# Reading a Nanobody Interface on a Spo0E-like Protein

The target is a Spo0E-like sporulation regulatory protein from Priestia koreensis, possibly one domain of it. Relatives of this family help control when bacteria form spores.

Target sequence: MKLENYQVVRGLEDSYCMSRRELVEKIEETREHMIRLGLEEGLVSNNTIVVSQILDQLLNKLDKISLEH

The binder is a nanobody, numbered sequentially along the chain shown rather than by an antibody scheme.

Starting binder: QVQLVESGGGLVQAGGSLRLSCAASGYTSSIDFMGWFRQAPGKEREGVAAMDVSGDLTLYADSVKGRFTISRDKGKNTVYLQMDSLKPEDTATYYCAAMTYRRGAGISGHWGQGTQVTVSS

Computed backbone of the complex, before any changes:
């Protein structure tokens, strides 16, 4: 849990400075991580839920970048 | 509401093959992935295989890699699990599963009724 939380937080920090392409790649990585946690730990385990919330934030960021252009 | 219906379980000799099917119906537009879990008596349910709705991502438990293949029908919410080189330790109830994800609304898990797979030595 602690290591995965660090990785998720670091992912959000990276998205703050990312291009659209880099953000799309991070979103896909985060989706894969969510699905992997669902398979390995349970569909709605605590870790799966945490990663889904980070995915929300990345998708919101992508929308904001899209609207600005 | 998402409904999942499995079929294809049965009794098979070790080394044999079975193919499981799972059809999703109801409110399927928010399904993010579908997959298979299994549970042997007295054990916790464990993930076996999953794929996302695009079909570009597939994941397998280490214990089934190279023997099981997950696939789907294009244009339908039906997934299959091809199980080859079956071993007695694959004996379990197999459950189809779907995870729905919608931004802001969270995630939910959905389960089928289960289908029995029994592998005799």
């Amino acid at each position: 849990m602690k290591l995965e939380n660090y990785q998720v937080v670091r992912g959000l920090e990276d998205s703050y400075c990312m291009s659209r392409r880099e953000l799309v790649e991070k979103i896909e990585e985060t989706r894969e991580h969510m699905i992997r946690l669902g398979l390995e730990e349970g569909l709605v385990s605590n870790n799966t839920i945490v990663v889904s919330q980070i995915l929300d934030q990345l998708l919101n960021k992508l929308d904001k970048i899209s609207l600005e252009h | 509401q998402v409904q999942l219906v499995e079929s294809g379980g049965g009794l098979v000799q070790a080394g044999g093959s079975l193919r499981l099917s799972c059809a999703a119906s109801g409110y399927t537009s928010s399904i993010d992935f579908m997959g298979w879990f299994r549970q042997a008596p007295g054990k916790e349910r464990e993930g076996v295989a999953a794929m996302d709705v695009s079909g570009d991502l597939t994941l397998y438990a280490d214990s089934v890699k190279g023997r099981f293949t997950i696939s789907r029908d294009k244009g339908k919410n039906t997934v299959y699990l091809q199980m080859d080189s079956l071993k007695p330790e694959d004996t379990a109830t197999y459950y189809c599963a779907a995870m729905t994800y919608r931004r802001g609304a969270g995630i939910s898990g959905h389960w089928g009724q289960g289908t029995q797979v029994t592998v005799s030595s």

The site spans two target helices and the loop joining them. Met34, Ile35, Leu39, Leu43, Val44, Ile49, Leu55 and Leu59 offer greasy surface, while Arg31, Glu32, Asp56 and Asp63 add charge. All structures and outcomes here are computed by a prediction model, and no experiment has tested them.

Each round edits the template, meaning the best design so far. Try to guess each answer before reading on.

## 1. Met99, Arg103, Ala105 and Ile107

What happens when four CDR3 edits arrive together: Met99 to Leu, Arg103 to Pro, Ala105 to Ser and Ile107 to Val? The edited design comes out behind in the prediction, so the template stays.

Arg103 had formed a salt bridge with target Asp63 and a side-chain hydrogen bond to the backbone of target Leu59. Pro103 keeps only light contact with Asp56 and Leu59. Leu99 holds Met34 and adds Leu43, Val107 loses Thr48, and residue 105 has no steady contact either way. Losing the arginine's charge probably hurts, but four edits together cannot prove it.

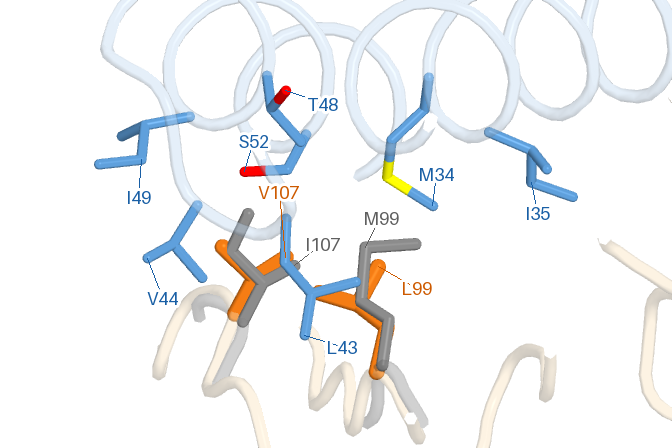
Met99 to Leu and Ile107 to Val, with target residues Met34, Leu43, Val44, Thr48 and Ile49; the old side chain is gray, the new one orange and the target blue. These views use one predicted model apiece and draw its polar contacts as dashes; only those that persist from model to model count as bonds in the text.

## 2. Leu59

In CDR2, does it matter whether binder residue 59 is Leu or Ile? For Leu59 to Ile, predicted affinity is about level, and the template is unchanged.

Leu59 packs against target Ile35 and Arg36. Ile59 keeps both and also reaches Leu39. The two side chains are equally greasy and similar in size, which probably explains the small effect.

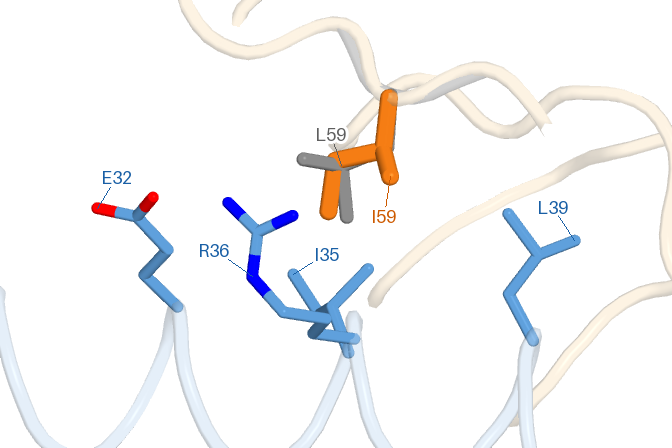
Leu59 to Ile, near target residues Ile35, Arg36 and Leu39.

## 3. Tyr101

How much does one hydroxyl matter in CDR3? Tyr101 to Phe removes it, and the prediction puts the two designs about level. Tyr101 is retained.

The tyrosine side chain hydrogen-bonds to both the side chain and the backbone of target Asp56, and packs on Met34, Ser52, Leu55 and Leu59. Phe101 loses the hydrogen bonds and Met34, but keeps the other three and packs on Asp56. Meanwhile, binder Arg103 gains a salt bridge with Asp56, which may offset part of the loss.

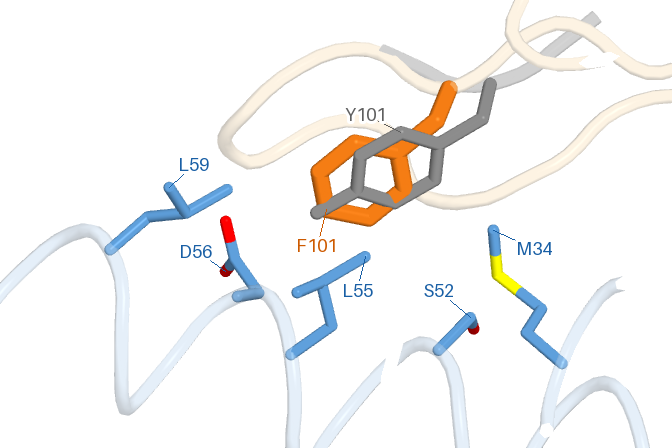
Tyr101 to Phe, near target residues Met34, Ser52, Leu55, Asp56 and Leu59.

## 4. Ala50, Asp52, Leu59 and Tyr101

What if the edits are Ala50 to Arg, Asp52 to Asn and Leu59 to Pro in CDR2, plus Tyr101 to Asn in CDR3? Together they are predicted to destabilize the complex strongly, and none is kept.

The model gives no trustworthy placement, so new contacts cannot be read. At stake were Ala50's packing on Leu39, Asp52's salt bridge with Arg31, Leu59's contacts with Ile35 and Arg36, and all of Tyr101's contacts. Asn101 is smaller and lacks an aromatic ring, a plausible handicap, though the edits cannot be separated.

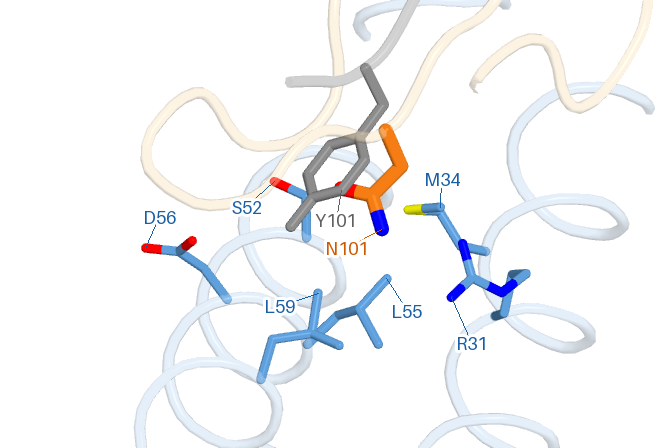
Tyr101 to Asn, near target residues Met34, Ser52, Leu55, Asp56 and Leu59.

## 5. Asp52 and Ser54

Can a CDR2 position give up its charge? Here Asp52 becomes Met and Ser54 becomes Gly. The pair comes out ahead in the prediction, and both edits enter the template.

Asp52 had a salt bridge with target Arg31. Met52 gives that up but lies against Glu28, Arg31, Glu32 and Ile35. Residue 54 makes no steady contact before or after. The longer, greasier methionine likely gains from this broader packing, although glycine's share was never isolated.

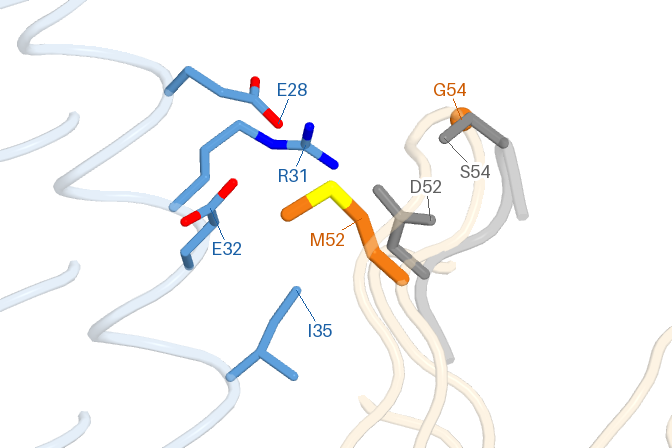
Asp52 to Met and Ser54 to Gly, near target residues Glu28, Arg31, Glu32 and Ile35.

## 6. Asp32, Gly54, Tyr101 and Gly109

Would more charge and bulk help? The edits are Asp32 to Tyr in CDR1, Gly54 to Glu in CDR2, and Tyr101 to Arg and Gly109 to Leu in CDR3. Predicted affinity is far lower, so the template stands.

The binder shifts in its modelled pose. Arg101 forms salt bridges with Asp56 and Asp63 and a hydrogen bond to Asn60, yet loses Met34, Ser52 and Leu55. Tyr32 swaps a salt bridge with Arg31 and packing on Met34 for contact with Leu55. Glu54 now pairs with Arg31, and Leu109 packs on Leu43. The new charge pairs apparently do not compensate, but the shift blurs any single cause.

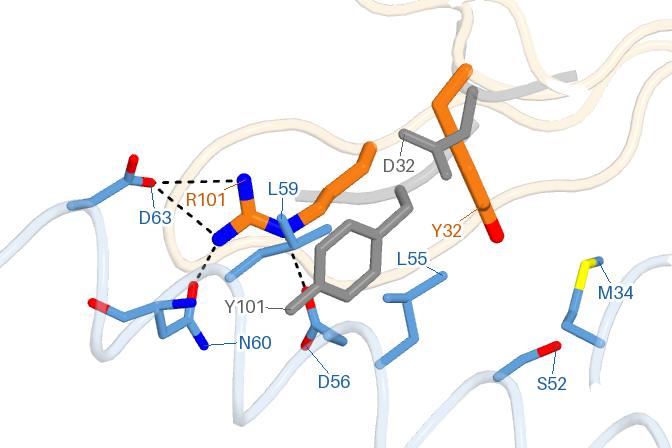
Tyr101 to Arg and Asp32 to Tyr, with the old binder laid onto the new pose, near target residues Leu55, Asp56, Leu59, Asn60 and Asp63.

## 7. Leu57

What does a polar side chain do at the CDR2 position held by Leu57? Leu57 to Gln, tested alone, comes out behind, and leucine remains.

Leu57 packs on target Glu32 and Ile35. Gln57 only grazes Glu32 and loses Ile35. Nearby, binder Phe33 loses Gly38 and binder Leu59 loses Leu39. Polar glutamine is probably a poorer partner for greasy Ile35.

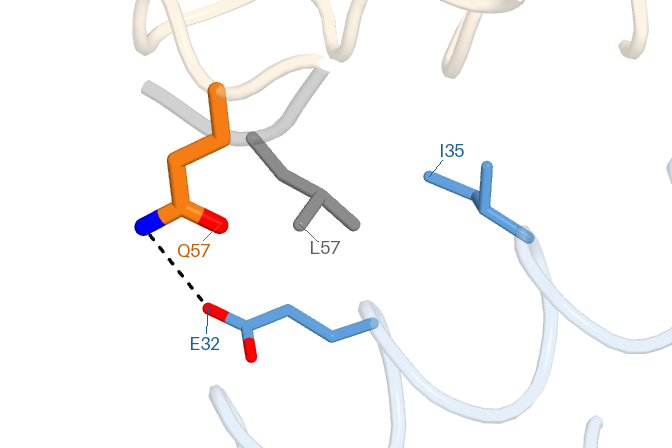
Leu57 to Gln, near target residues Glu32 and Ile35.

## 8. Met52 and Tyr101

What if CDR2 takes a positive charge while CDR3 loses its aromatic ring? With Met52 to Lys and Tyr101 to Leu, the complex is predicted to be less stable, and neither edit is adopted.

Lys52 sits close to target Arg31, a like charge, and no longer packs on Glu28 or Glu32. Leu101 keeps only Leu55, losing both hydrogen bonds to Asp56. Repulsion at Arg31 may contribute, but this round cannot apportion the blame.

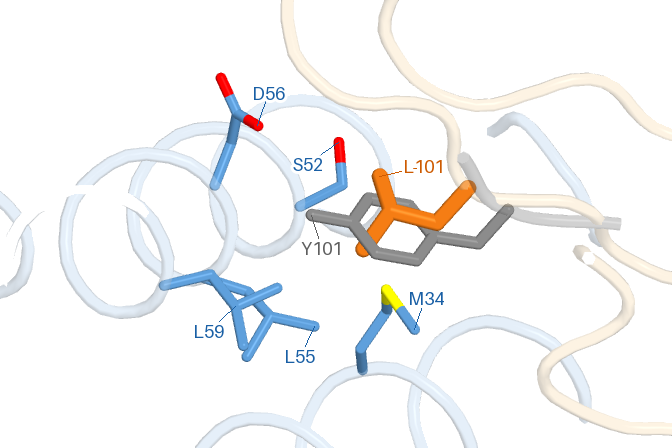
Tyr101 to Leu, near target residues Met34, Ser52, Leu55, Asp56 and Leu59.

## 9. Gly104 and Ile107

How do two CDR3 edits, Gly104 to Ala and Ile107 to Gln, fare together? Far behind in the prediction; the template does not move.

No dependable pose emerges, so only the old contacts can guide us. Gly104's backbone hydrogen-bonds to target Asp56, and Ile107 packs on Val44, Thr48 and Ile49. Polar Gln107 is likely a poor match for that mostly greasy patch, though Ala104 may also matter.

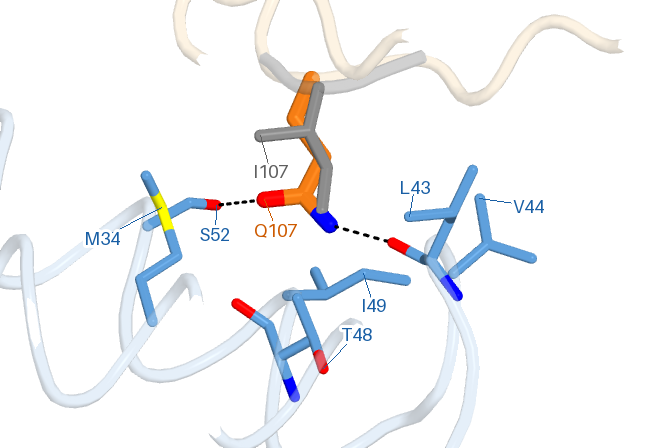
Ile107 to Gln, near target residues Val44, Thr48 and Ile49.

## 10. Asp32, Met52, Gly54 and Arg103

Can the charges be rearranged? The edits are Asp32 to His in CDR1, Met52 to Arg and Gly54 to Ser in CDR2, and Arg103 to Tyr in CDR3. The set is predicted to destabilize the complex by a wide margin, and all four are dropped.

His32 still packs on Arg31 and Met34 but loses its salt bridge with Arg31. Arg52 pairs with Glu28 while crowding the like-charged Arg31. Tyr103 reaches Asp56 and Asn60, but gives up the salt bridge with Asp63 and the hydrogen bond to the backbone of target Leu59. Ser54 has no steady contact. Poorer charge matching is a reasonable suspicion, not a separated cause.

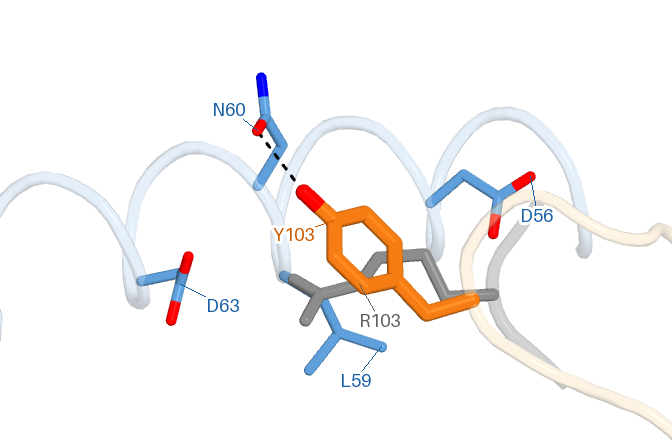
Arg103 to Tyr, near target residues Asp56, Leu59, Asn60 and Asp63.

## 11. Ile107

What does Ile107 to Val do by itself in CDR3? Predicted affinity hardly changes, and isoleucine stays in the template.

Val107 still packs on target Val44 and Ile49 but loses Thr48. Valine is slightly smaller yet still greasy, which fits the near tie.

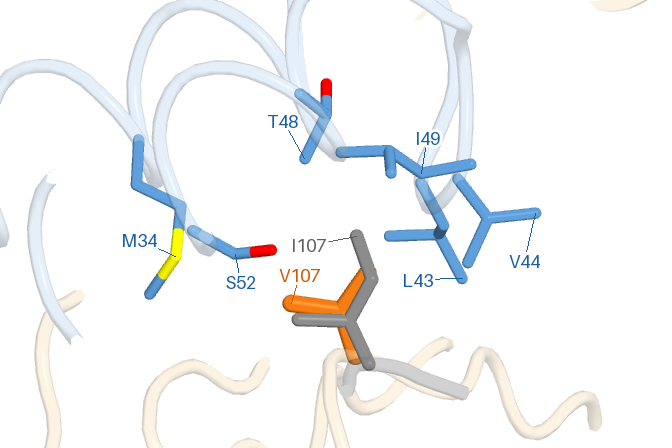
Ile107 to Val, near target residues Val44, Thr48 and Ile49.

## 12. Phe33 and Ile107

Suppose two greasy positions each gain a hydroxyl: Phe33 to Tyr in CDR1 and Ile107 to Ser in CDR3. The result falls far behind in the prediction, leaving the template as it was.

Again the model settles on no reliable pose. Phe33 had packed on target Ile35, Gly38 and Leu43, and Ile107 on Val44, Thr48 and Ile49. Added polarity in these surroundings is a likely problem, but the two edits are not separated.

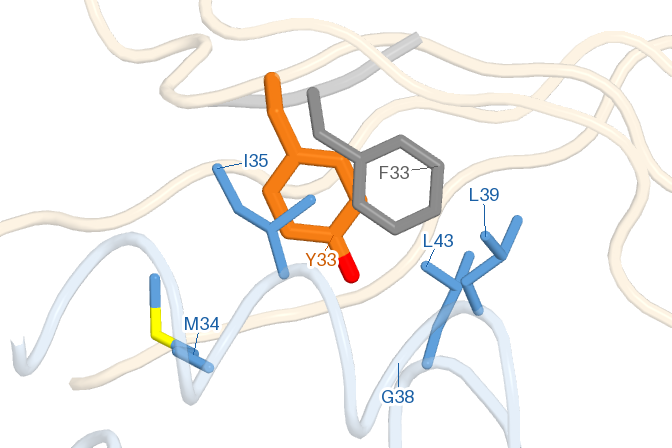
Phe33 to Tyr, near target residues Ile35, Gly38 and Leu43.

## 13. Ser29, Ala50, Leu59 and Gly104

What about Ser29 to Asp in CDR1, Ala50 to Leu and Leu59 to Ile in CDR2, and Gly104 to Asn in CDR3? The combination is predicted to stabilize the complex, and all four edits join the template.

Ala50 touched only target Leu39; Leu50 also packs on Ile35, Gly38 and Leu43. Asn104 keeps the backbone hydrogen bond to Asp56, packs on that residue and adds a hydrogen bond to Asn60. Ile59 holds the same contacts as Leu59, and Asp29 has none that are steady. Leu50's larger greasy surface probably helps, but credit belongs to the group.

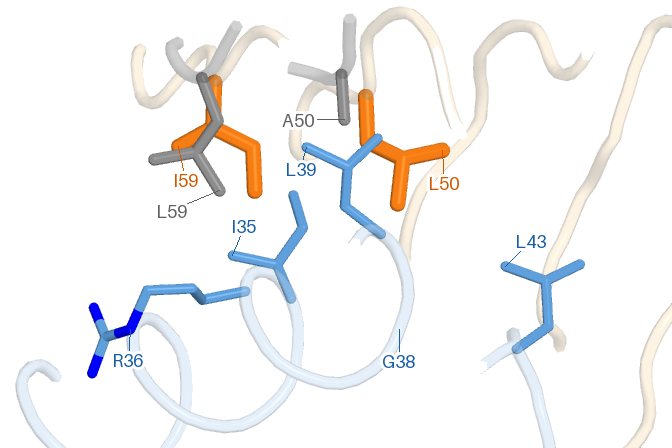
Leu59 to Ile and Ala50 to Leu, near target residues Ile35, Arg36, Gly38, Leu39 and Leu43.

## 14. Ile107, on the new template

Does Ile107 to Val behave the same way now? This time it comes out ahead, and Val107 is carried forward.

Its own contacts do not explain why: Val107 only lightly touches Val44, Thr48, Ile49 and Ser52, where Ile107 packed firmly. Elsewhere, binder Phe37 gains Gly42, Ala97 gains Leu43, and the backbone of Val53 hydrogen-bonds to Arg31. Perhaps the smaller side chain lets its surroundings settle better, but that is tentative.

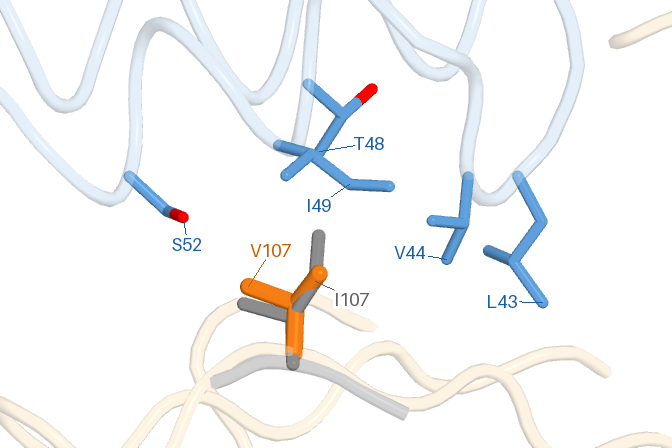
Ile107 to Val, near target residues Val44, Thr48, Ile49 and Ser52.

## 15. Tyr101, on the new template

Is the Tyr101 hydroxyl still dispensable? With Tyr101 to Phe, predicted affinity is lower, so tyrosine stays.

Phe101 packs on Ser52, Leu55, Asp56 and target Leu59 but loses both hydrogen bonds to Asp56. Round 3 brought a new salt bridge between Arg103 and Asp56; none appears here, which may be why the loss shows. Binder Phe37 also loses Gly42, and Met52 loses Glu32.

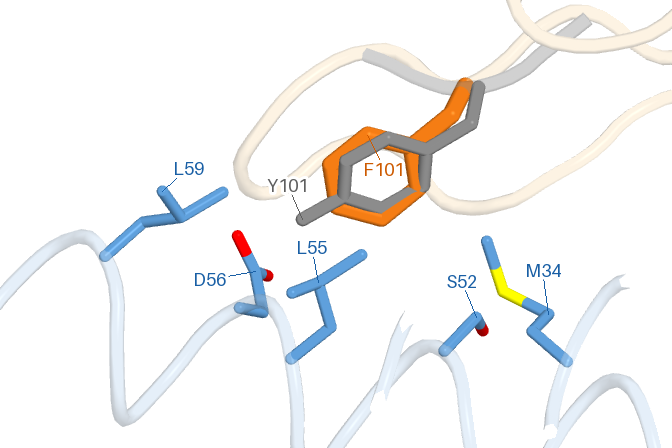
Tyr101 to Phe, near target residues Ser52, Leu55, Asp56 and Leu59.

## 16. Tyr101 and His110

Could a compact greasy residue replace the tyrosine? Tyr101 to Ile is paired with His110 to Asn, also in CDR3. The pair lands far behind in the prediction, and the template holds.

Ile101 packs only on Met34, losing Ser52, Leu55, target Leu59 and the hydrogen bonds to Asp56. Asn110 loses a light touch on Leu43. Isoleucine has neither ring nor hydroxyl, the likelier source of trouble, though Asn110 was not tested alone.

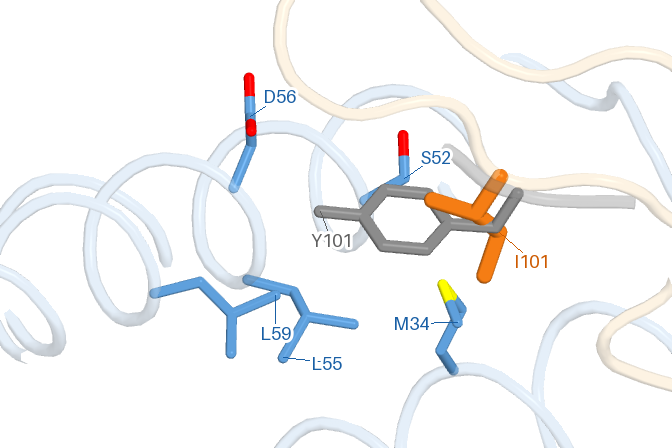
Tyr101 to Ile, near target residues Met34, Ser52, Leu55, Asp56 and Leu59.

## The final design

The best design is the template from round 14. It carries Asp29, Leu50, Met52, Gly54, Ile59, Asn104 and Val107, and its predicted affinity is far higher than the starting binder's.

Final binder: QVQLVESGGGLVQAGGSLRLSCAASGYTDSIDFMGWFRQAPGKEREGVALMMVGGDLTIYADSVKGRFTISRDKGKNTVYLQMDSLKPEDTATYYCAAMTYRRNAGVSGHWGQGTQVTVSS

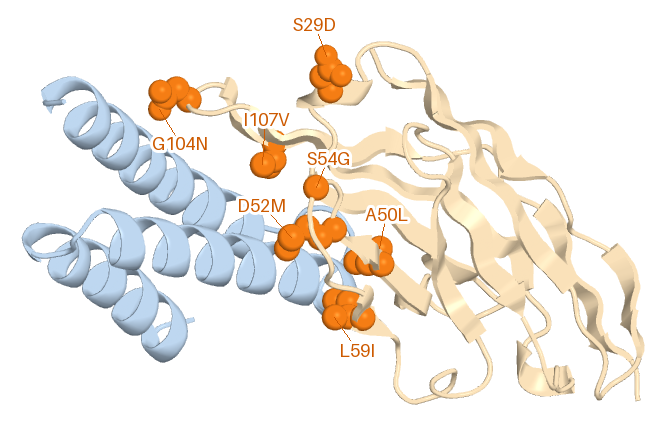
The whole final complex, with the target pale blue, the binder pale orange, and the side chains that differ from the start as orange spheres.

## What this target wants from a binder

The predictions favor a greasy center. Phe33, Leu50, Leu57 and Ile59 cover the first target helix around Ile35 and Leu39, with Phe33 and Phe37 reaching Leu43. Glutamine at 57 lost ground on its own. Position 59 accepts Leu or Ile. Met52 looks better than a charged residue beside Arg31, although every test there came with other edits.

At 101, favor tyrosine, which combines an aromatic ring with hydrogen bonds to Asp56. Phenylalanine was level in one template and behind in another, while Asn, Arg, Leu and Ile all appeared in losing combinations. Keep Arg103 for Asp63 and Asp32 for Arg31; their replacements also lost, but never alone. Asn104 is promising on the same terms.

At 107, favor a small greasy residue: valine was level or ahead when tested alone, while Gln and Ser fell far behind in pairs. Above all, avoid polar side chains against the greasy patches and positive charge next to Arg31, and retest neutral edits when the template changes.